# A nanobody against a Bacteroidales DUF4488 protein

The starting design was a 126-residue nanobody that used all three CDR loops to sit on the strands and adjoining loops of a DUF4488 domain-containing protein from Bacteroidales. All structures and outcomes here were predicted by a model, and none was measured.

Target sequence: MMKKFLMLFAFILGATTISAQSVKKADLVGTWQLCNMIDGMLDSSPEIKRAPYLKVFSPGGALTNLMISKEGDVFLTMEGTYEKKSDSSYVEHIKKLLVSSAMDGVDNLMKYEFLNENLMVITFQIVDENGEKMNCQEVWERVSMPSRK

Starting nanobody: EVQLVESGGGLVQAGDSLRLSCTASGRGLFLRPIAWFRQAPGKEREFVSVIAWHSDDTDYADSVRGRFSISADSAKNTVYLQMNSLKPEDTAVYYCAVHLLPSSTNYRSPRFYSHWGQGTQVTVSS

Co-folded model of the target and the binder:
């Protein structure tokens, strides 16, 4: 399982010499698409696969997650706000979460790192049914308007 | 809210096949991965298989790879586990569950799942 993320992690470490200059306009604001896959499929495929999950950071501080089903239905999966705390962290303030109403009103500390202008890794914790924290990591790719020329 | 019901378990002989069904209801079912886990007496629940509805991406525990096959029928809101070449070691209660996150993060860990079904017994005799 570790091949793709270990290769990305090693590439990140090797790219530290670039980050001082090239990550100039990297910003949370924008629309992002999840790139994570089921672990077994990542080991068998060199391609980063996109999932139909979107995360939208608005300039005014709104944060919205949504998903598109195979049938083409679009669902809001999270509504809330975000507050940037540092160059590597933000707090998400959940107003409503589709998968669990127990998370309504919860604040989560999210760690992030830009691999480049269009690719970021988000690290966060969720809580299991016994109240114990679990570490999660997700890779997100920026959605942009394709070039018209 | 999601509600899961397993069916299709039973008593079979080694080498037989069984097909388990997990019928799910509730909003957003196809937005999250669905997995099968099993628990033999005196053991911890162990991962068997997972499917991500949106991409039909799948994975299997090494002990069942090549013998078991997971699939989904979105029109019926049902996930299937086809179990071929069954062995006495496959004897367990089989559970389906819904992943807490849409992203399939840590999909082999039962701690990342909720809305567990009541389970269906599979018994494989020699």
């Amino acid at each position: 399982m570790m091949k793709k993320f270990l290769m990305l992690f090693a590439f990140i470490l090797g790219a530290t010499t670039i980050s001082a200059q090239s990550v100039k306009k990297a910003d949370l604001v924008g629309t992002w698409q999840l790139c994570n896959m089921i672990d077994g499929m990542l080991d068998s495929s060199p391609e980063i696969k996109r999932a139909p999950y979107l995360k939208v950071f608005s300039p005014g501080g709104a944060l919205t997650n949504l998903m598109i089903s195979k049938e083409g239905d679009v669902f809001l999966t999270m509504e809330g706000t975000y507050e940037k705390k540092s160059d590597s962290s933000y707090v998400e303030h959940i107003k409503k979460l589709l998968v669990s109403s127990a998370m309504d009103g919860v604040d989560n500390l999210m760690k992030y790192e830009f691999l480049n202008e269009n690719l970021m890794v988000i690290t966060f914790q969720i809580v299991d049914e016994n109240g114990e924290k679990m570490n999660c990591q997700e890779v997100w790719e920026r959605v942009s308007m394709p070039s018209r020329k | 809210e999601v509600q899961l019901v397993e069916s299709g378990g039973g008593l079979v002989q080694a080498g037989d096949s069984l097909r388990l069904s997990c019928t799910a209801s509730g909003r957003g079912l196809f937005l999250r991965p669905i997995a099968w886990f099993r628990q033999a007496p005196g053991k911890e629940r162990e991962f068997v298989s997972v499917i991500a509805w949106h991409s039909d991406d799948t994975d299997y525990a090494d002990s069942v790879r090549g013998r078991f096959s997971i699939s989904a029928d979105s029109a019926k809101n049902t996930v299937y586990l086809q179990m071929n070449s069954l062995k006495p070691e496959d004897t367990a209660v089989y559970y389906c569950a819904v992943h807490l996150l849409p992203s399939s993060t840590n999909y082999r860990s039962p701690r990342f799942y909720s809305h567990w079904g009541q389970g269906t017994q599979v018994t494989v005799s020699s």

Numbering is sequential along each chain, not by an antibody scheme, and residues are the binder's unless assigned to the target. In CDR1, F30 and L31 lay against target F75, M67, T77 and L98. In CDR2, H54 hydrogen-bonded to target Y53, and D56 formed a salt bridge with target K70. In CDR3, L100, L101 and F112 covered a hydrophobic patch of target F124, I126, M134 and C136, while R111 paired with target D128 and E132.

1. S104D/F112W left the predicted hold on the target about as it was, so the starting design remained the incumbent, the best so far. The larger W112 met the same target residues as phenylalanine: I126, M134 and C136. Position 104 stayed peripheral, grazing target N36 instead of I38, and S103 lost its hydrogen bond to target E138.

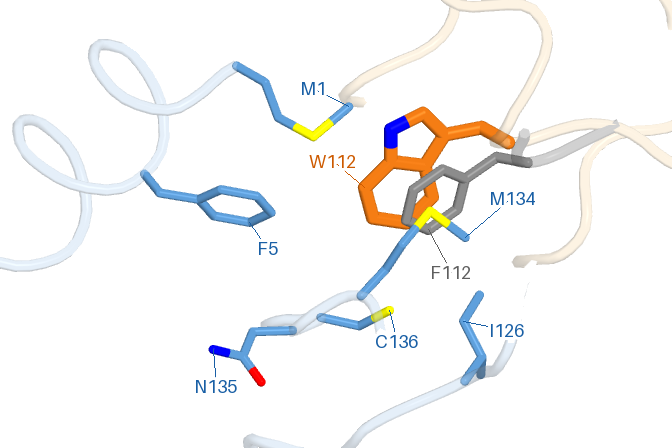
F112W near target I126, M134 and C136, with the old side chain gray, the new one orange and target residues blue. Here and below, any dashes link polar atoms that lie close in one sampled model; only those that persist from model to model count as bonds in the text.

2. Versus the incumbent, S55V/P102L/T105N was predicted to bind better, and it was carried forward. In a shifted pose, V55 rested on target P52, Y53 and M67, where serine had made no steady contact. L102 reached target T77 and V99, whereas proline had lain on target Y53. N105, like threonine, only brushed the surface. Added nonpolar contact plausibly helped, though no substitution can be credited alone.

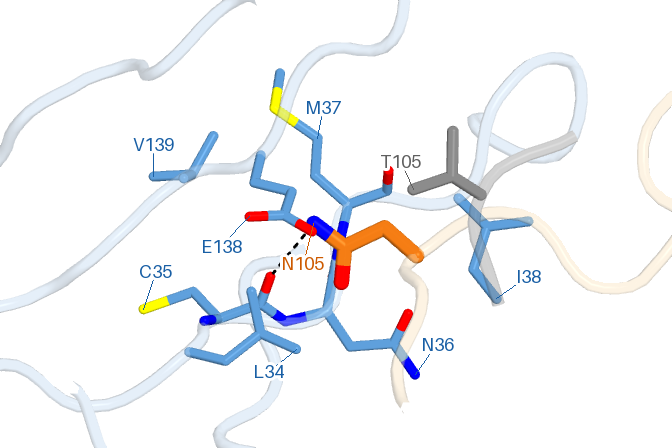
T105N beside target L34, C35, N36, M37 and E138.

3. With F112M, modelled binding improved, and the variant became the incumbent. Methionine kept the ring's partners, target I126, M134 and C136, while L101 lost contact with target I126. The contacts do not explain the gain, although a flexible chain may fit this sulfur-rich patch more comfortably than a rigid ring.

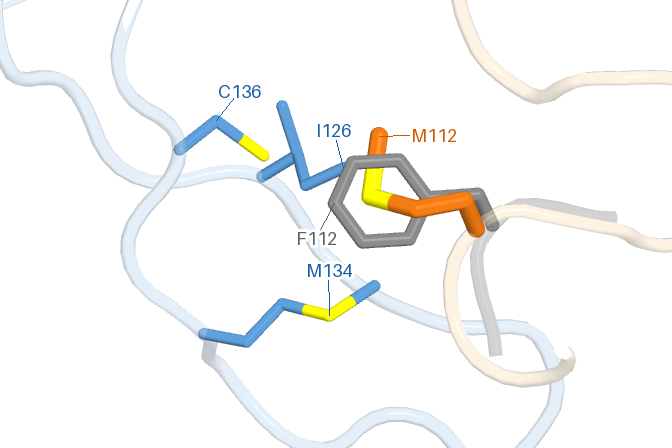
F112M among target I126, M134 and C136.

4. What R111Y did to predicted binding was weaken it greatly, and it was discarded. Tyrosine still lay against target M134 and touched target D128, but its neutral ring could not reproduce arginine's salt bridge to that aspartate. As a lone substitution, it suggests that charge mattered here beyond simple packing.

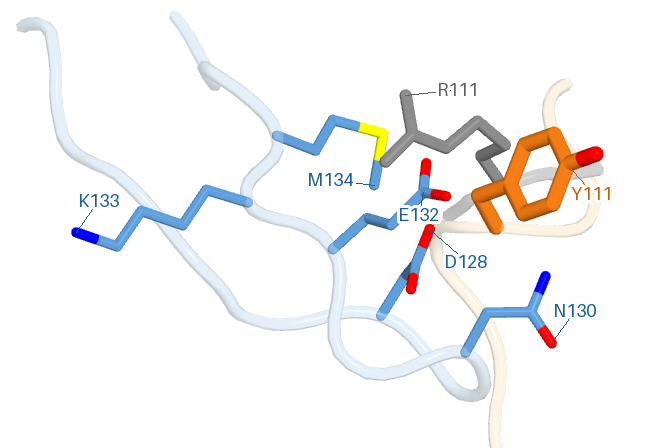
R111Y near target D128, E132 and M134.

5. V55S/L102P/N105T left the computed hold looser, so the incumbent stayed. This reversal of variant 2 shifted the pose. S55 kept only target P52, and P102 moved from target T77 and V99 to Y53. In the incumbent, N105 had come to hydrogen-bond with the backbone of target C35 and M37, which threonine did not do. The trio evidently still helped alongside M112.

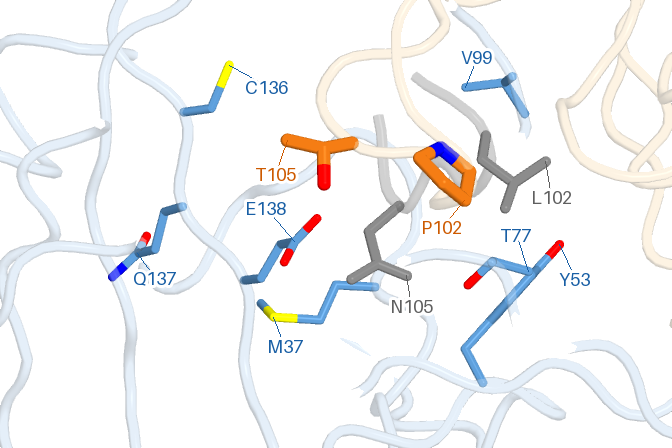
N105T and L102P with target M37, Y53, T77, V99 and Q137.

6. Versus the incumbent, L31N/Y113V was expected to bind far worse and was dropped. The variant could not be placed reliably on the target, leaving no new contacts to read. L31 had nestled against target L98 and V99, while Y113 had only skimmed target E129. A polar amide would suit that hydrophobic pair poorly, but either substitution could have been responsible.

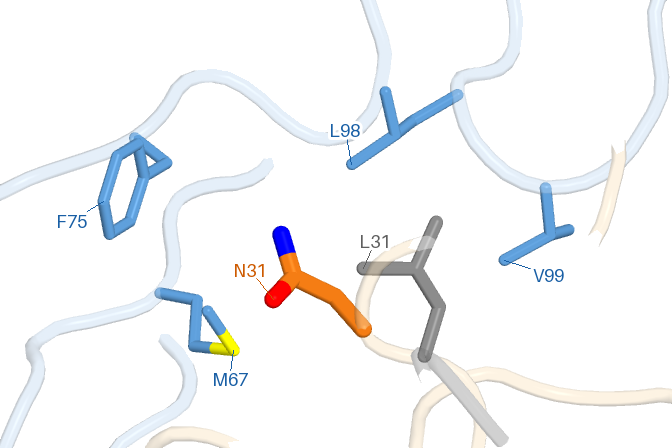
L31N with target M67, F75, L98 and V99.

7. With V55I/N105Y/R111V, predicted binding was severely compromised, and the incumbent stood. I55 kept target P52 and Y53 but lost M67. Y105 leaned on target A51 in place of asparagine's bonds to the target backbone. V111 still touched target M134 but could not pair with target D128, a loss shared with variant 4.

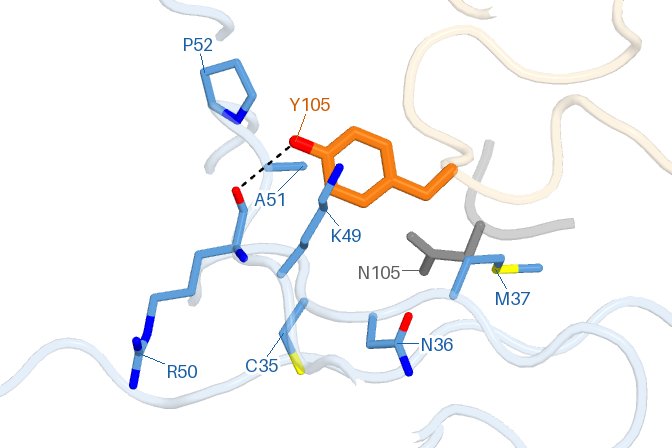
N105Y with target C35, N36, M37 and A51.

8. What R27N/N106G did to computed binding was strengthen it, and both substitutions were kept. Position 27 had no steady contact before or after. N106 had merely grazed target M37 and D39, whereas G106 made a backbone-to-backbone hydrogen bond with target M37. The backbones of N105 and Y107 also gained bonds to target N36 and I38, respectively. Glycine's small size and conformational freedom probably let the chains align, though it was not introduced alone.

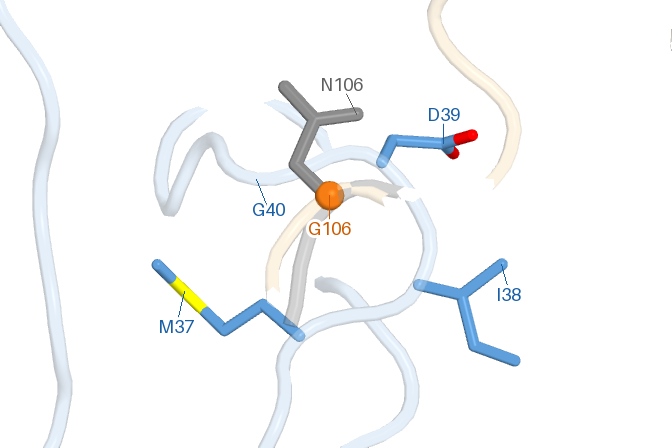
N106G beside target M37, I38, D39 and G40.

9. L102F/G106D/S114D left the predicted hold far looser and was not retained. The pose shifted, and F102 sat on target L34 and Y53, without leucine's contacts with target T77 and V99 or its backbone bond to target Y53. D106 lost the bond to target M37, and D114 lost a faint contact with target E129. CDR2 also loosened, so the damage was widespread and hard to apportion.

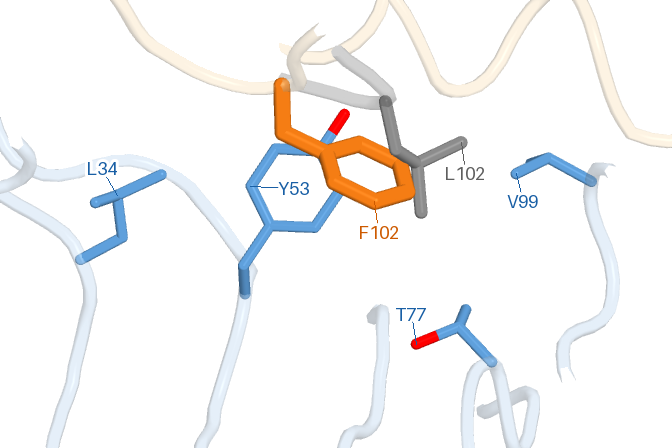
L102F among target L34, Y53, T77 and V99.

10. Versus the incumbent, D56N/N105Y was modelled to bind worse and was set aside. Position 56 stayed against target K70. Y105 lay on target C136 and Q137 and kept a bond to the latter's backbone, but asparagine's bonds to target N36 and M37 disappeared, as did the bond from G106. The bulky ring seems the likelier cause, since tyrosine also gave up this stretch in variant 7.

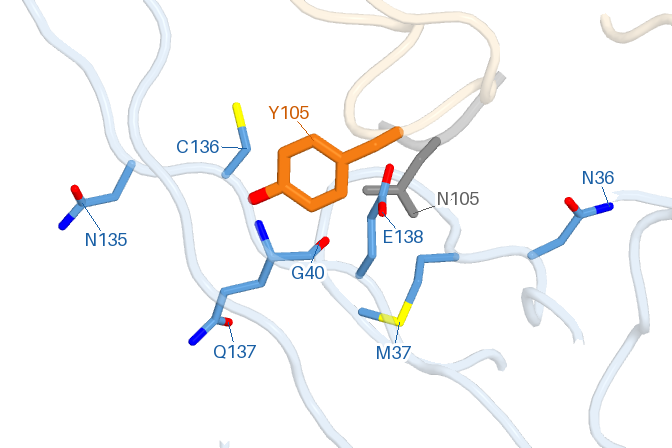
N105Y with target N36, M37, C136 and Q137.

11. With L100F/L101Q/S103M, expected binding was badly compromised, and the incumbent remained. Locally there were gains: F100 added target F124 to I126, and Q101 kept target F124 while hydrogen-bonding to target E138. However, M103 left target Y53, and L102, N105 and G106 lost backbone hydrogen bonds. The new side-chain contacts apparently could not make up for a less well seated loop.

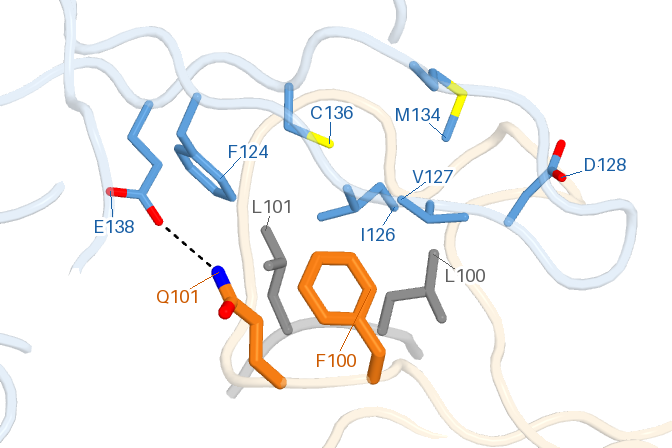
L100F and L101Q near target F124, I126 and E138.

12. What Y107A/Y113H/S114G did to predicted binding was strengthen it, making this variant the incumbent. A107 gave up the ring's packing against target I38 but kept the backbone bond to it. Positions 113 and 114 still only brushed target E129. Elsewhere, framework F47 reached target I38, D57 bonded to target N36, and the T58 backbone bonded to target K49. Removing the ring may have let the nanobody's body approach, though no variant isolated that effect.

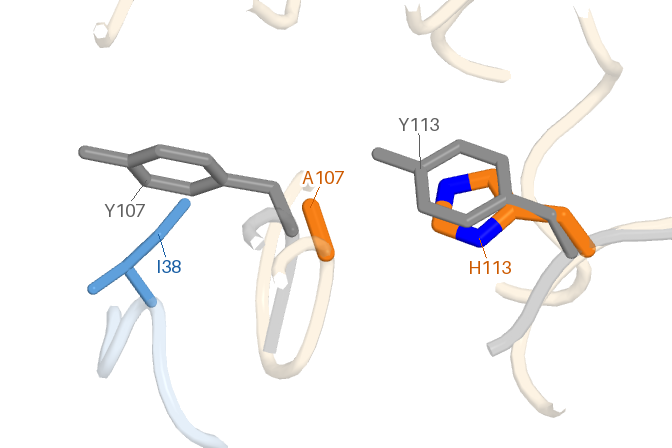
Y107A and Y113H, shown with target I38.

13. D56Q left the modelled hold about as it was, and the incumbent kept D56. Both side chains rested against target K70. The original salt bridge had already gone in variant 2, which may explain why removing the charge mattered so little.

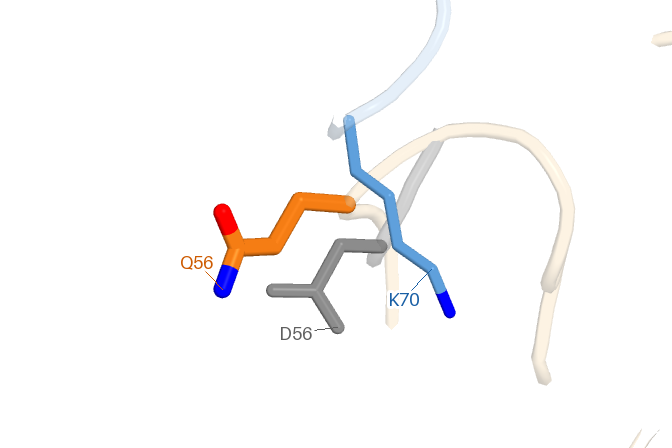
D56Q beside target K70.

14. Versus the incumbent, L100E/L102R/G106L was predicted to bind far worse and was rejected. No trustworthy bound arrangement emerged. L100 had covered target I126, L102 had met target Y53, M67, T77 and V99, and G106 had bonded to target M37. Burying charges on these largely nonpolar surfaces would probably be costly, and leucine may also have disturbed the backbone pairing.

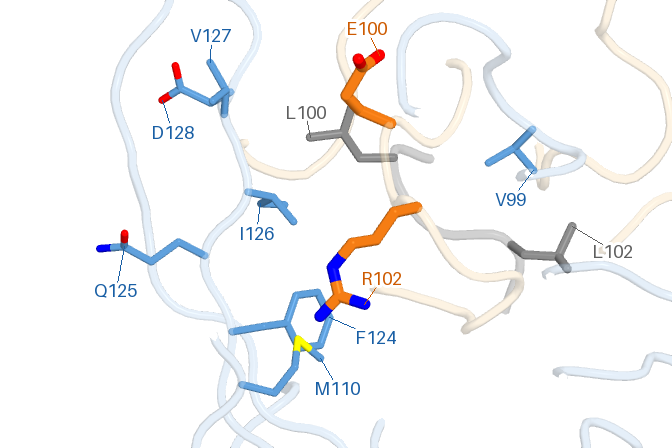
L102R and L100E laid onto the earlier design's pose, with target V99, F124, I126 and D128.

15. With G106I, computed binding was severely compromised, so glycine stayed. Isoleucine lost the backbone bond to target M37 and found no steady partner. F47 and D59 also came away from target I38, and D57 lost its bond to target N36. This lone substitution supports the inference that a side chain here hinders close approach, consistent with the designs carrying asparagine, aspartate or leucine.

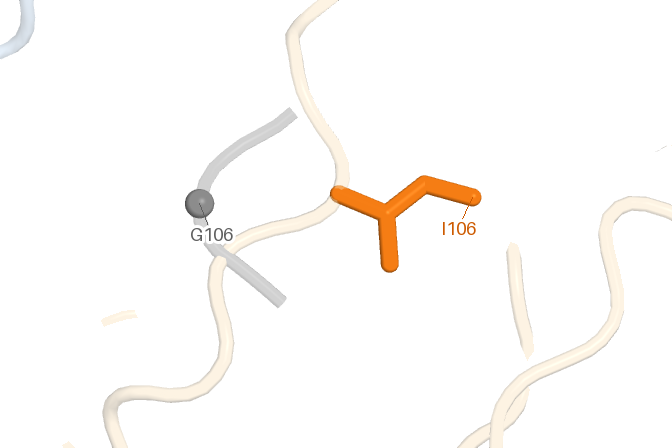
G106I, with the old binder laid onto the new pose.

16. What V55I/L100M/S103D did to predicted binding was weaken it greatly, leaving the incumbent in place. I55 again lost target M67, while M100 kept target I126 and added D128. D103 stayed on target Y53 but lost serine's hydrogen bond to target N36 and brought a negative charge close to target E138. Repulsion plausibly contributed, and the contacts gained by F47, D57 and T58 in variant 12 vanished.

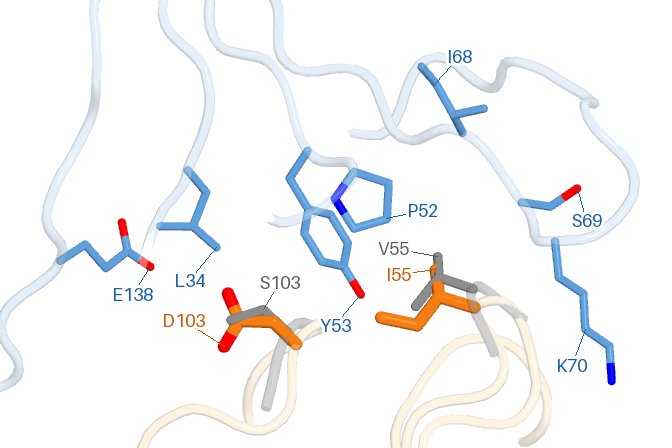
V55I and S103D with target L34, P52, Y53 and E138.

The best design overall was variant 12, predicted to bind far better than the start. It carried R27N/S55V/P102L/T105N/N106G/Y107A/F112M/Y113H/S114G.

Final nanobody: EVQLVESGGGLVQAGDSLRLSCTASGNGLFLRPIAWFRQAPGKEREFVSVIAWHVDDTDYADSVRGRFSISADSAKNTVYLQMNSLKPEDTAVYYCAVHLLLSSNGARSPRMHGHWGQGTQVTVSS

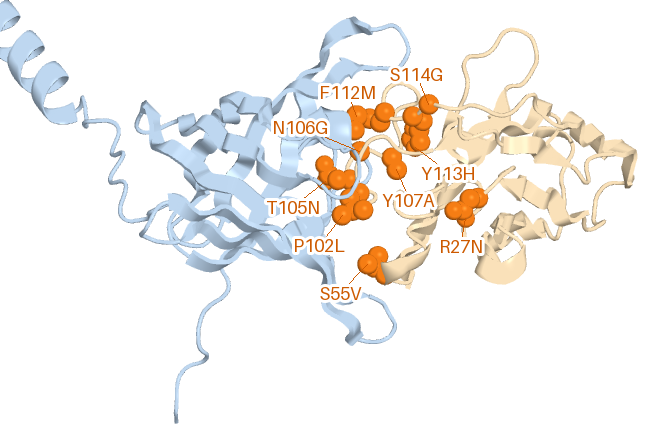
The whole final complex, with the target pale blue, the binder pale orange and side chains that differ from the start as orange spheres.

Against this target, the predictions favored a CDR3 whose backbone, from 105 to 108, hydrogen-bonded along target N36, M37 and I38. Glycine at 106 had the most direct support. Asparagine at 105, alanine at 107 and a nearby serine at 103 fitted the arrangement, though they were only varied in combinations.

They also favored medium-sized hydrophobic side chains on the nonpolar surfaces: V55 and L102 around target Y53 and M67, L31 on target L98, and L100, L101 and M112 across target F124, I126, M134 and C136. Arginine at 111 supplied the positive partner for target D128, whereas the charge at 56 appeared dispensable.

The predictions argued against losing that arginine or adding a side chain at 106. Less certainly, because the substitutions came in groups, they disfavored rings at 102 or 105, isoleucine at 55, an acid at 103, and polar or charged replacements for the interface leucines.